# Fitting a minibinder to a Nannocystis protein

How can a helical protein hold on to a surface where greasy side chains lie beside exposed backbone and charged lysines? Covering the nonpolar groups is favorable, but any polar group buried along with them gives up water and needs a new partner. That was the problem posed by this site on our target, a putative polyhydroxyalkanoic acid system protein from Nannocystis.

The target sequence: MPKINLSRNHSLEPAVIKERITTLGAKLQEKYQAKTSWADDRTLNVKGTGVEGKLVISDNKVDVNLDLGFMLTPLKGKIEETLGKELEKLTAAS

The starting binder, 85 residues long: SRERRELRRKLRIAAEVFREFARKYRSPRVLGAFGMLQYIYVILGVPEEDFEAIFRHALEDGGFSEEEVEDMRRLFEELVRRAKQ

Backbone model:
């Protein structure tokens, strides 16, 4: 099972980064029918068709850990690239 | 919204194509794989040209037979054709 692990630094206040991730979760549910749920104040669980994982907030970074289902394996590189760009936008200072 | 109406149209087409596929295949594994192909195209929005890698992977590493993969390809192409109309 292929895995994607990404990390990006951030310098955002806790409420700001959490709000941005909450907005992302709402968009994932609306656009991709993925289910999201907070396990605690720092961990957003994501479960979609063919993908499962989490997004974890620390004081100065955000980590994304995803397991991809078999049929998504050939798309791993494209998914990783797209997620990297989205995570960079999510963690941007302004 | 327009996006939601277009999505519902594509999902209706996908359901019709899936029923045709399901006339031949009853295996949950095979049905699930085809359903996943449709999800990748309709929901995730992956362009059709990226699907050759998925079909090759299914054949080489997925334990699907050549007949199964060709039927998935044929019905996937029908989905794409109807979605573009």
């Amino acid at each position: 099972m292929p895995k994607i692990n990404l990390s990006r630094n951030h310098s955002l206040e806790p409420a700001v980064i959490k709000e941005r991730i909450t907005t992302l979760g709402a968009k994932l549910q609306e656009k991709y029918q993925a289910k999201t749920s907070w396990a605690d104040d720092r961990t957003l669980n994501v479960k979609g068709t063919g993908v499962e994982g989490k997004l974890v907030i620390s004081d100065n970074k955000v980590d994304v850990n995803l397991d991809l289902g078999f049929m998504l394996t050939p798309l791993k590189g494209k998914i990783e690239e797209t997620l990297g760009k989205e995570l960079e936008k999510l963690t941007a200072a302004s | 919204s327009r996006e939601r109406r277009e999505l519902r149209r594509k999902l209706r087409i996908a359901a019709e194509v899936f029923r045709e596929f399901a006339r031949k295949y009853r295996s949950p594994r095979v049905l699930g794989a085809f359903g996943m192909l449709q999800y990748i195209y309709v929901i995730l929005g992956v362009p059709e040209e990226d699907f050759e890698a998925i079909f090759r992977h299914a054949l080489e590493d997925g334990g699907f037979s050549e007949e199964e993969v060709e039927d998935m390809r044929r019905l996937f192409e029908e989905l794409v054709r109807r979605a573009k109309q």

Every structure here was computed, and every statement about binding came from a prediction rather than a measurement.

At the start, the binder's second helix laid M36, L37 and I40 against target M71 and its neighbors, while binder Y39, I43 and L44 met target Y32. The following loop and third helix covered the target from F70 to K78. Substitutions always refer to the binder, and each variant was built on the best design so far.

## A58->L

The A58->L variant's predicted affinity for the target increased greatly. Alanine, on the third helix, had only grazed target F70, whereas leucine reached target M71 and settled against it. Covering more of that nonpolar methionine probably outweighed the loss of a contact between binder M36 and target G50. L58 was carried forward.

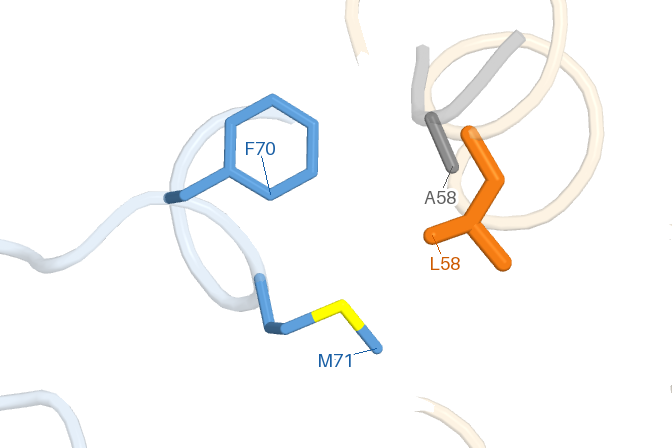
A58->L beside target F70 and M71, with the old side chain in gray, the new one in orange and target residues in blue. Here and below, any dashes link polar atoms that lie close in one sampled model; the text goes by what most predictions agree on, which may be fewer bonds.

## Y39->F

The binder was next modified through Y39->F, and its computed affinity fell sharply. Both rings rested on target T49 from the second helix, but only tyrosine had a hydroxyl to hydrogen-bond with the backbone of target Y32. That bond appeared to matter in this setting, and Y39 stayed.

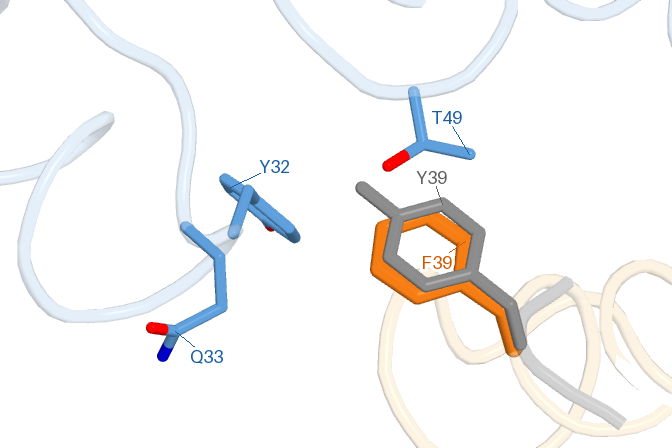
Y39->F with target Y32, Q33 and T49.

## I54->L and E66->R

With I54->L and E66->R in place, the binder roughly matched the best design so far in predicted affinity. On the third helix, leucine kept isoleucine's contact with target P74 but lost the one with target L75. Position 66, on the fourth helix, made no lasting target contact with either charge. Neither substitution was kept.

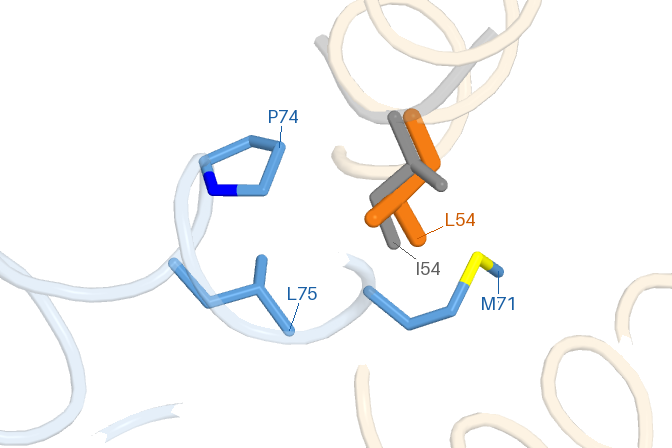
I54->L near target M71, P74 and L75.

## L44->Y

For variant L44->Y, modelled affinity was higher than that of the best design so far. Leucine, late in the second helix, had touched only target Y32. Tyrosine kept that contact, reached target T49 and L72, and hydrogen-bonded to the T49 backbone. Binder Y39 also gained a hydrogen bond to target T49. A large ring with a polar tip seemed well suited to this mixed surface, and Y44 was carried forward.

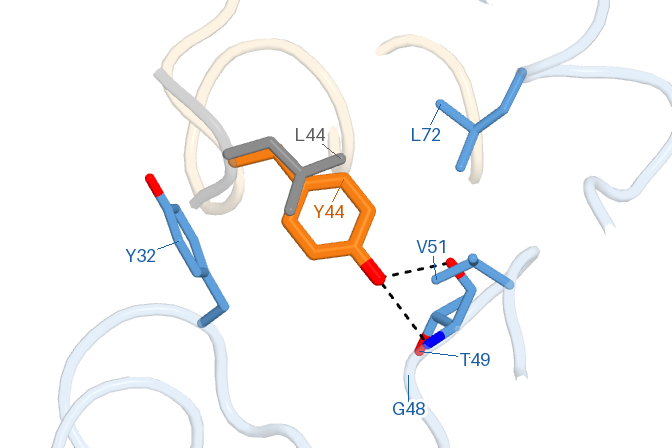
L44->Y among target Y32, G48, T49, V51 and L72.

## L58->F

The predicted grip of the L58->F variant loosened considerably. Phenylalanine touched target F70 as well as M71, but elsewhere binder Y44 lost target L72, binder I54 lost target L75, and binder D61 lost target F70. The ring may have been too bulky, making its own contact by displacing others. L58 remained.

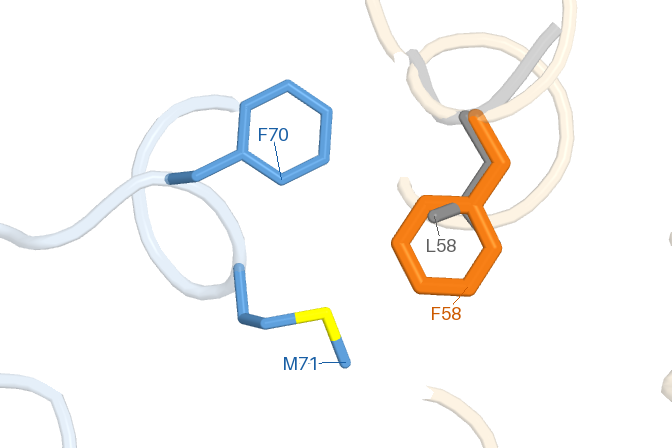
L58->F beside target F70 and M71.

## A22->S and Y39->F

Together, A22->S and Y39->F produced tighter predicted binding than the best design so far. Position 22, on the first helix, had no stable contact with the target before or after. Position 39 gave up its hydrogen bond to target T49 but still lay against that residue.

Why had Y39->F fared so badly before? Perhaps Y44 now supplied a polar anchor that made the other hydroxyl dispensable, or perhaps serine acted indirectly. The contacts did not explain the gain, and neither substitution could take the credit alone. Both were carried forward.

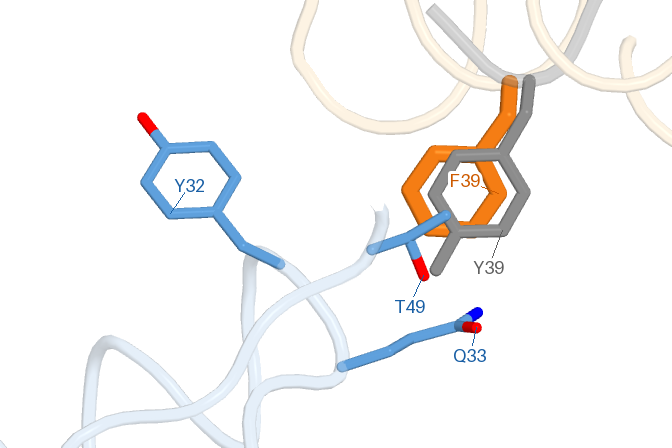
Y39->F alongside target Y32, Q33 and T49.

## Y44->F

The Y44->F variant's computed affinity decreased steeply. The ring still met target Y32 and L72, but both the packing against target T49 and the hydrogen bond to its backbone disappeared. Since only a hydroxyl had been removed, this was good evidence that the polar tip mattered. Y44 was retained.

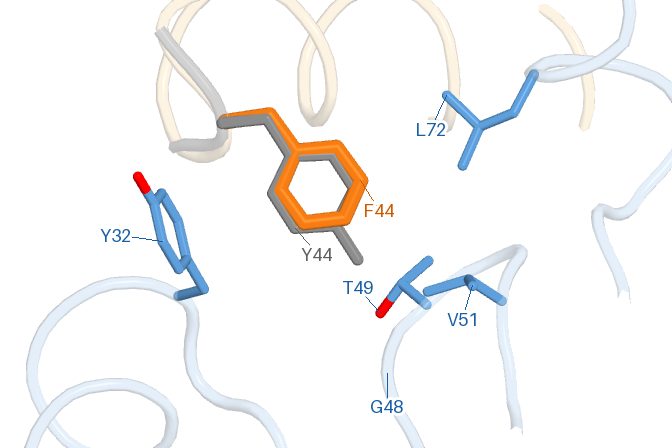
Y44->F among target Y32, G48, T49, V51 and L72.

## V46->S and L58->F

When the binder was altered through V46->S and L58->F, its expected affinity fell a long way. Valine in the loop had leaned on target L75, which the small, polar serine hardly reached. F58 again added target F70 to its contacts. Although binder D50 picked up target L75, binder L37 and I40 both lost target M71, and binder D61 lost target F70. Phenylalanine had already done poorly alone, so serine's share of the damage was unclear. Both were dropped.

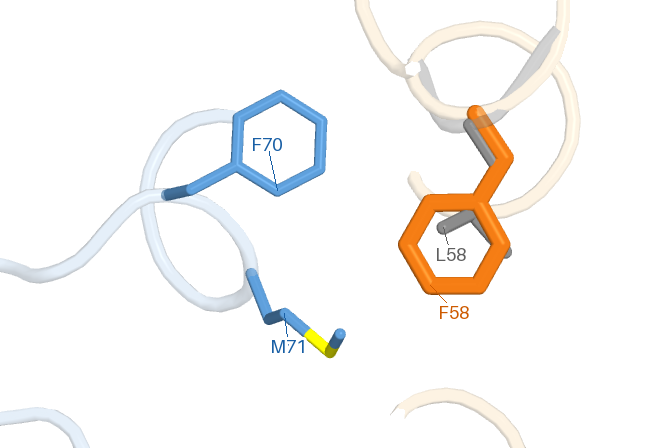
L58->F with target F70 and M71.

## I54->V

Carrying I54->V, the binder was predicted to bind about as well as the best design so far. Valine, one carbon smaller, preserved the contacts with target P74 and L75. Taken with the earlier leucine, this suggested some freedom among aliphatic side chains here. I54 stayed.

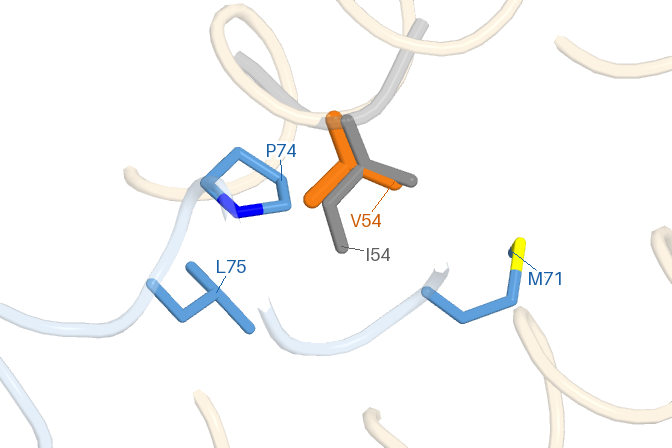
I54->V near target M71, P74 and L75.

## L58->P

For variant L58->P, predicted affinity was far lower. Leucine had rested on target M71, but with proline the binder could not be placed reliably, so there were no new contacts to interpret. Proline lacks the backbone hydrogen that a helix relies on, and it may have distorted the third helix while also removing leucine's reach. It was discarded.

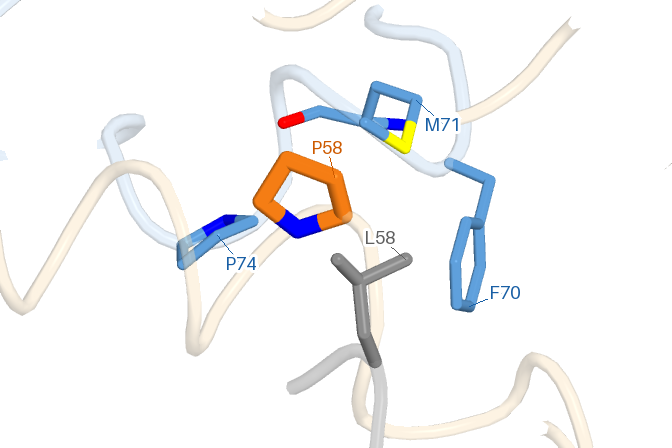
L58->P, with the variant laid onto the earlier design's pose, beside target F70, M71 and P74.

## A53->V

The modelled grip of the A53->V variant neither tightened nor loosened appreciably. Alanine, on the third helix, had just brushed target P74, and valine made fuller contact. That little extra nonpolar packing apparently bought nothing, and A53 remained.

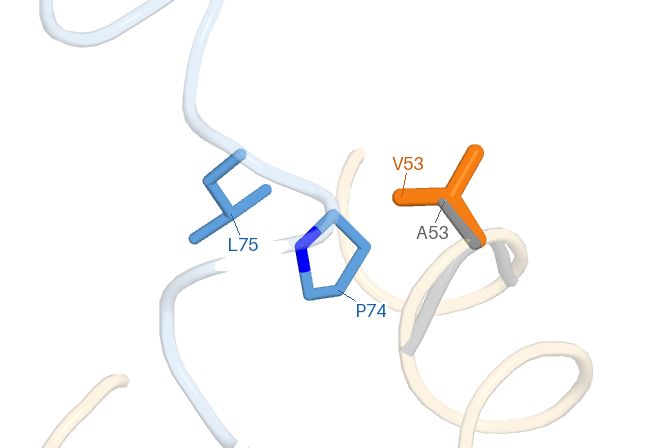
A53->V next to target P74 and L75.

## I43->E

Compared with the best design so far, I43->E produced much looser predicted binding. Isoleucine had nestled against target Y32 and Q33 from the second helix, while glutamate only skimmed them and target K31. A carboxylate is costly to take out of water, and no salt bridge formed with that lysine to repay it, which plausibly explained the loss. I43 was kept.

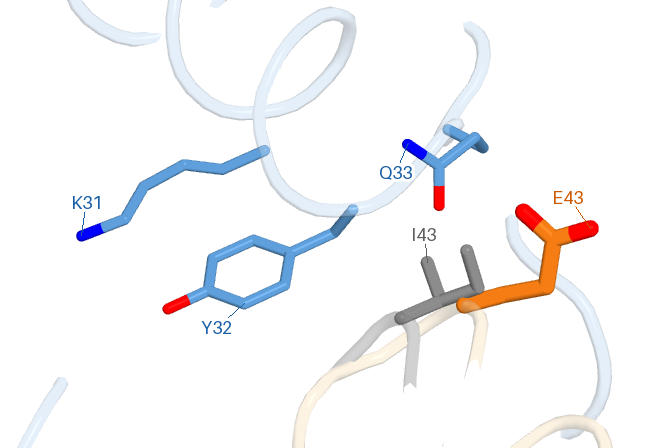
I43->E with target K31, Y32 and Q33.

## I40->S

The I40->S variant's expected affinity decreased drastically. Isoleucine had sat against target M71 and L72, and with serine no trustworthy arrangement of the complex emerged. A short, polar side chain probably could not stand in for it at the heart of the nonpolar patch. I40 stayed.

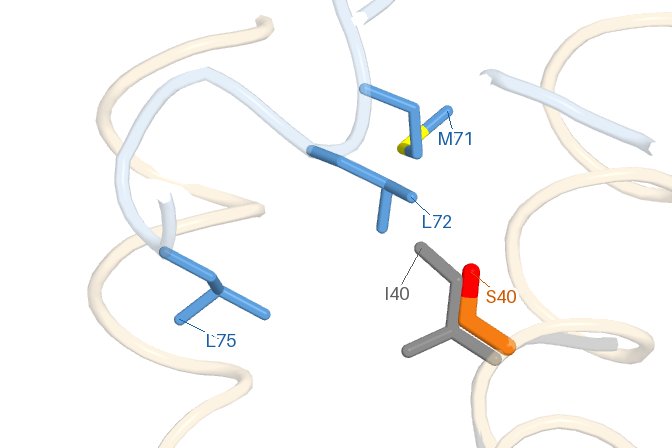
I40->S near target M71, L72 and L75.

## F39->I and A53->Q

Modified through F39->I and A53->Q, the binder fell in computed affinity. Isoleucine still touched target T49, and glutamine extended position 53 onto target P74 and L75, but binder Y44 lost target L72. Exchanging a flat ring for a branched side chain may have disturbed the nearby tyrosine, though glutamine could also have been responsible. Neither was adopted.

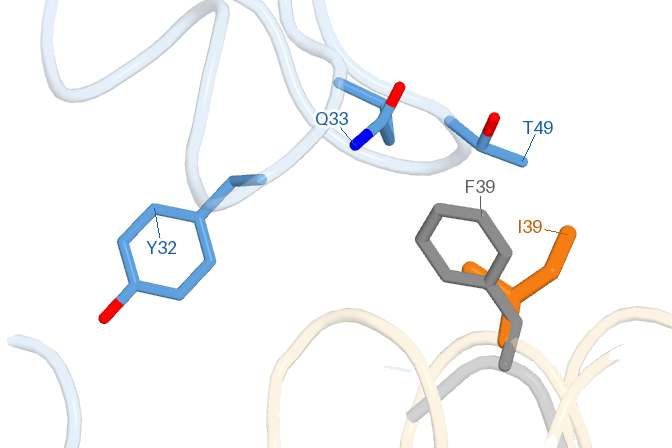
F39->I beside target Y32, Q33 and T49.

## L37->I

With L37->I in place, the binder about equalled the best design so far in modelled affinity. Either isomer contacted target M71. Binder F39 gained target Q33 while binder I40 lost target M71, shifts that may have offset each other. L37 remained.

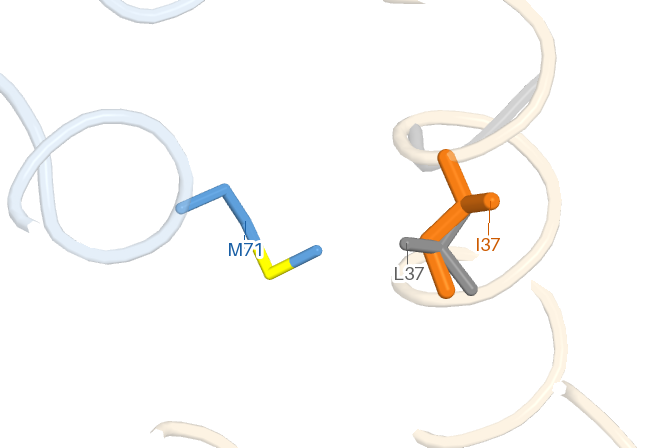
L37->I next to target M71.

## I43->A and Y44->H

For the variant with I43->A and Y44->H, predicted affinity was much lower. Alanine kept target Q33 but lost target Y32. Histidine hydrogen-bonded to the backbones of target Y32 and T49 and lay against target G48 and T49, yet it gave up tyrosine's packing with target Y32 and L72. New contacts from binder L7 to target Q33 and binder D50 to target L75 did not rescue it. Uncovering the target's Y32 ring probably cost more than an extra hydrogen bond returned, although the two substitutions could not be separated. Both were dropped.

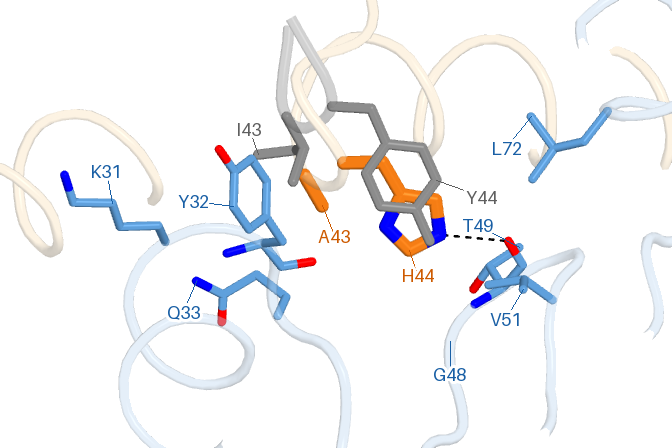
I43->A and Y44->H among target K31, Y32, Q33, G48, T49, V51 and L72.

## The final design and what the predictions favored

The best design overall was the sixth variant, which carried A22->S, Y39->F, L44->Y and A58->L. It was predicted to bind far better than the start, and its interface was modelled with confidence.

Its sequence: SRERRELRRKLRIAAEVFREFSRKYRSPRVLGAFGMLQFIYVIYGVPEEDFEAIFRHLLEDGGFSEEEVEDMRRLFEELVRRAKQ

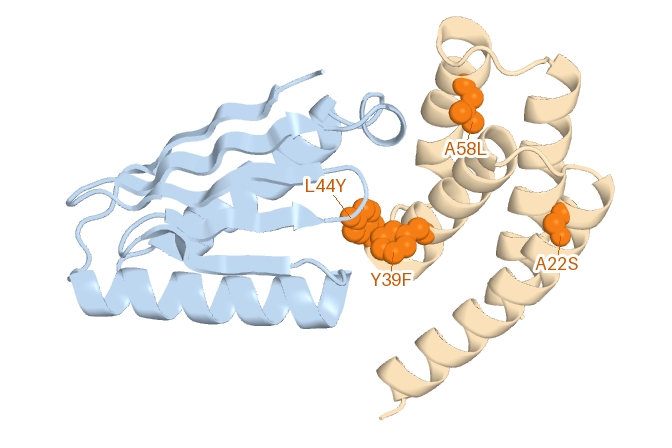
The whole final complex, with the target in pale blue, the binder in pale orange and the side chains that differ from the start as orange spheres.

So what did this target want? The predictions favored aliphatic cover around target M71 and L72, supplied by binder M36, L37, I40 and L58. At binder position 58, leucine did much better than alanine, phenylalanine or proline. Around target Y32 and T49, they favored nonpolar isoleucine at binder position 43 and tyrosine at 44, which offered both a ring for packing and a hydroxyl for the target backbone. An aromatic ring seemed to suit binder position 39, but its hydroxyl was spared without penalty only alongside Y44 and S22.

Near target P74 and L75, there was more latitude: binder positions 53 and 54 accepted valine with little predicted change. Binder D50 kept a salt bridge to target K78, and binder H57 a hydrogen bond to the backbone of target F70, though neither was tested by substitution.

The predictions argued against small polar or charged side chains at binder positions 40 and 43, respectively, against a bulky ring or a helix breaker at 58, and against removing the hydroxyl at 44. They favored added contacts where the surrounding packing stayed largely intact.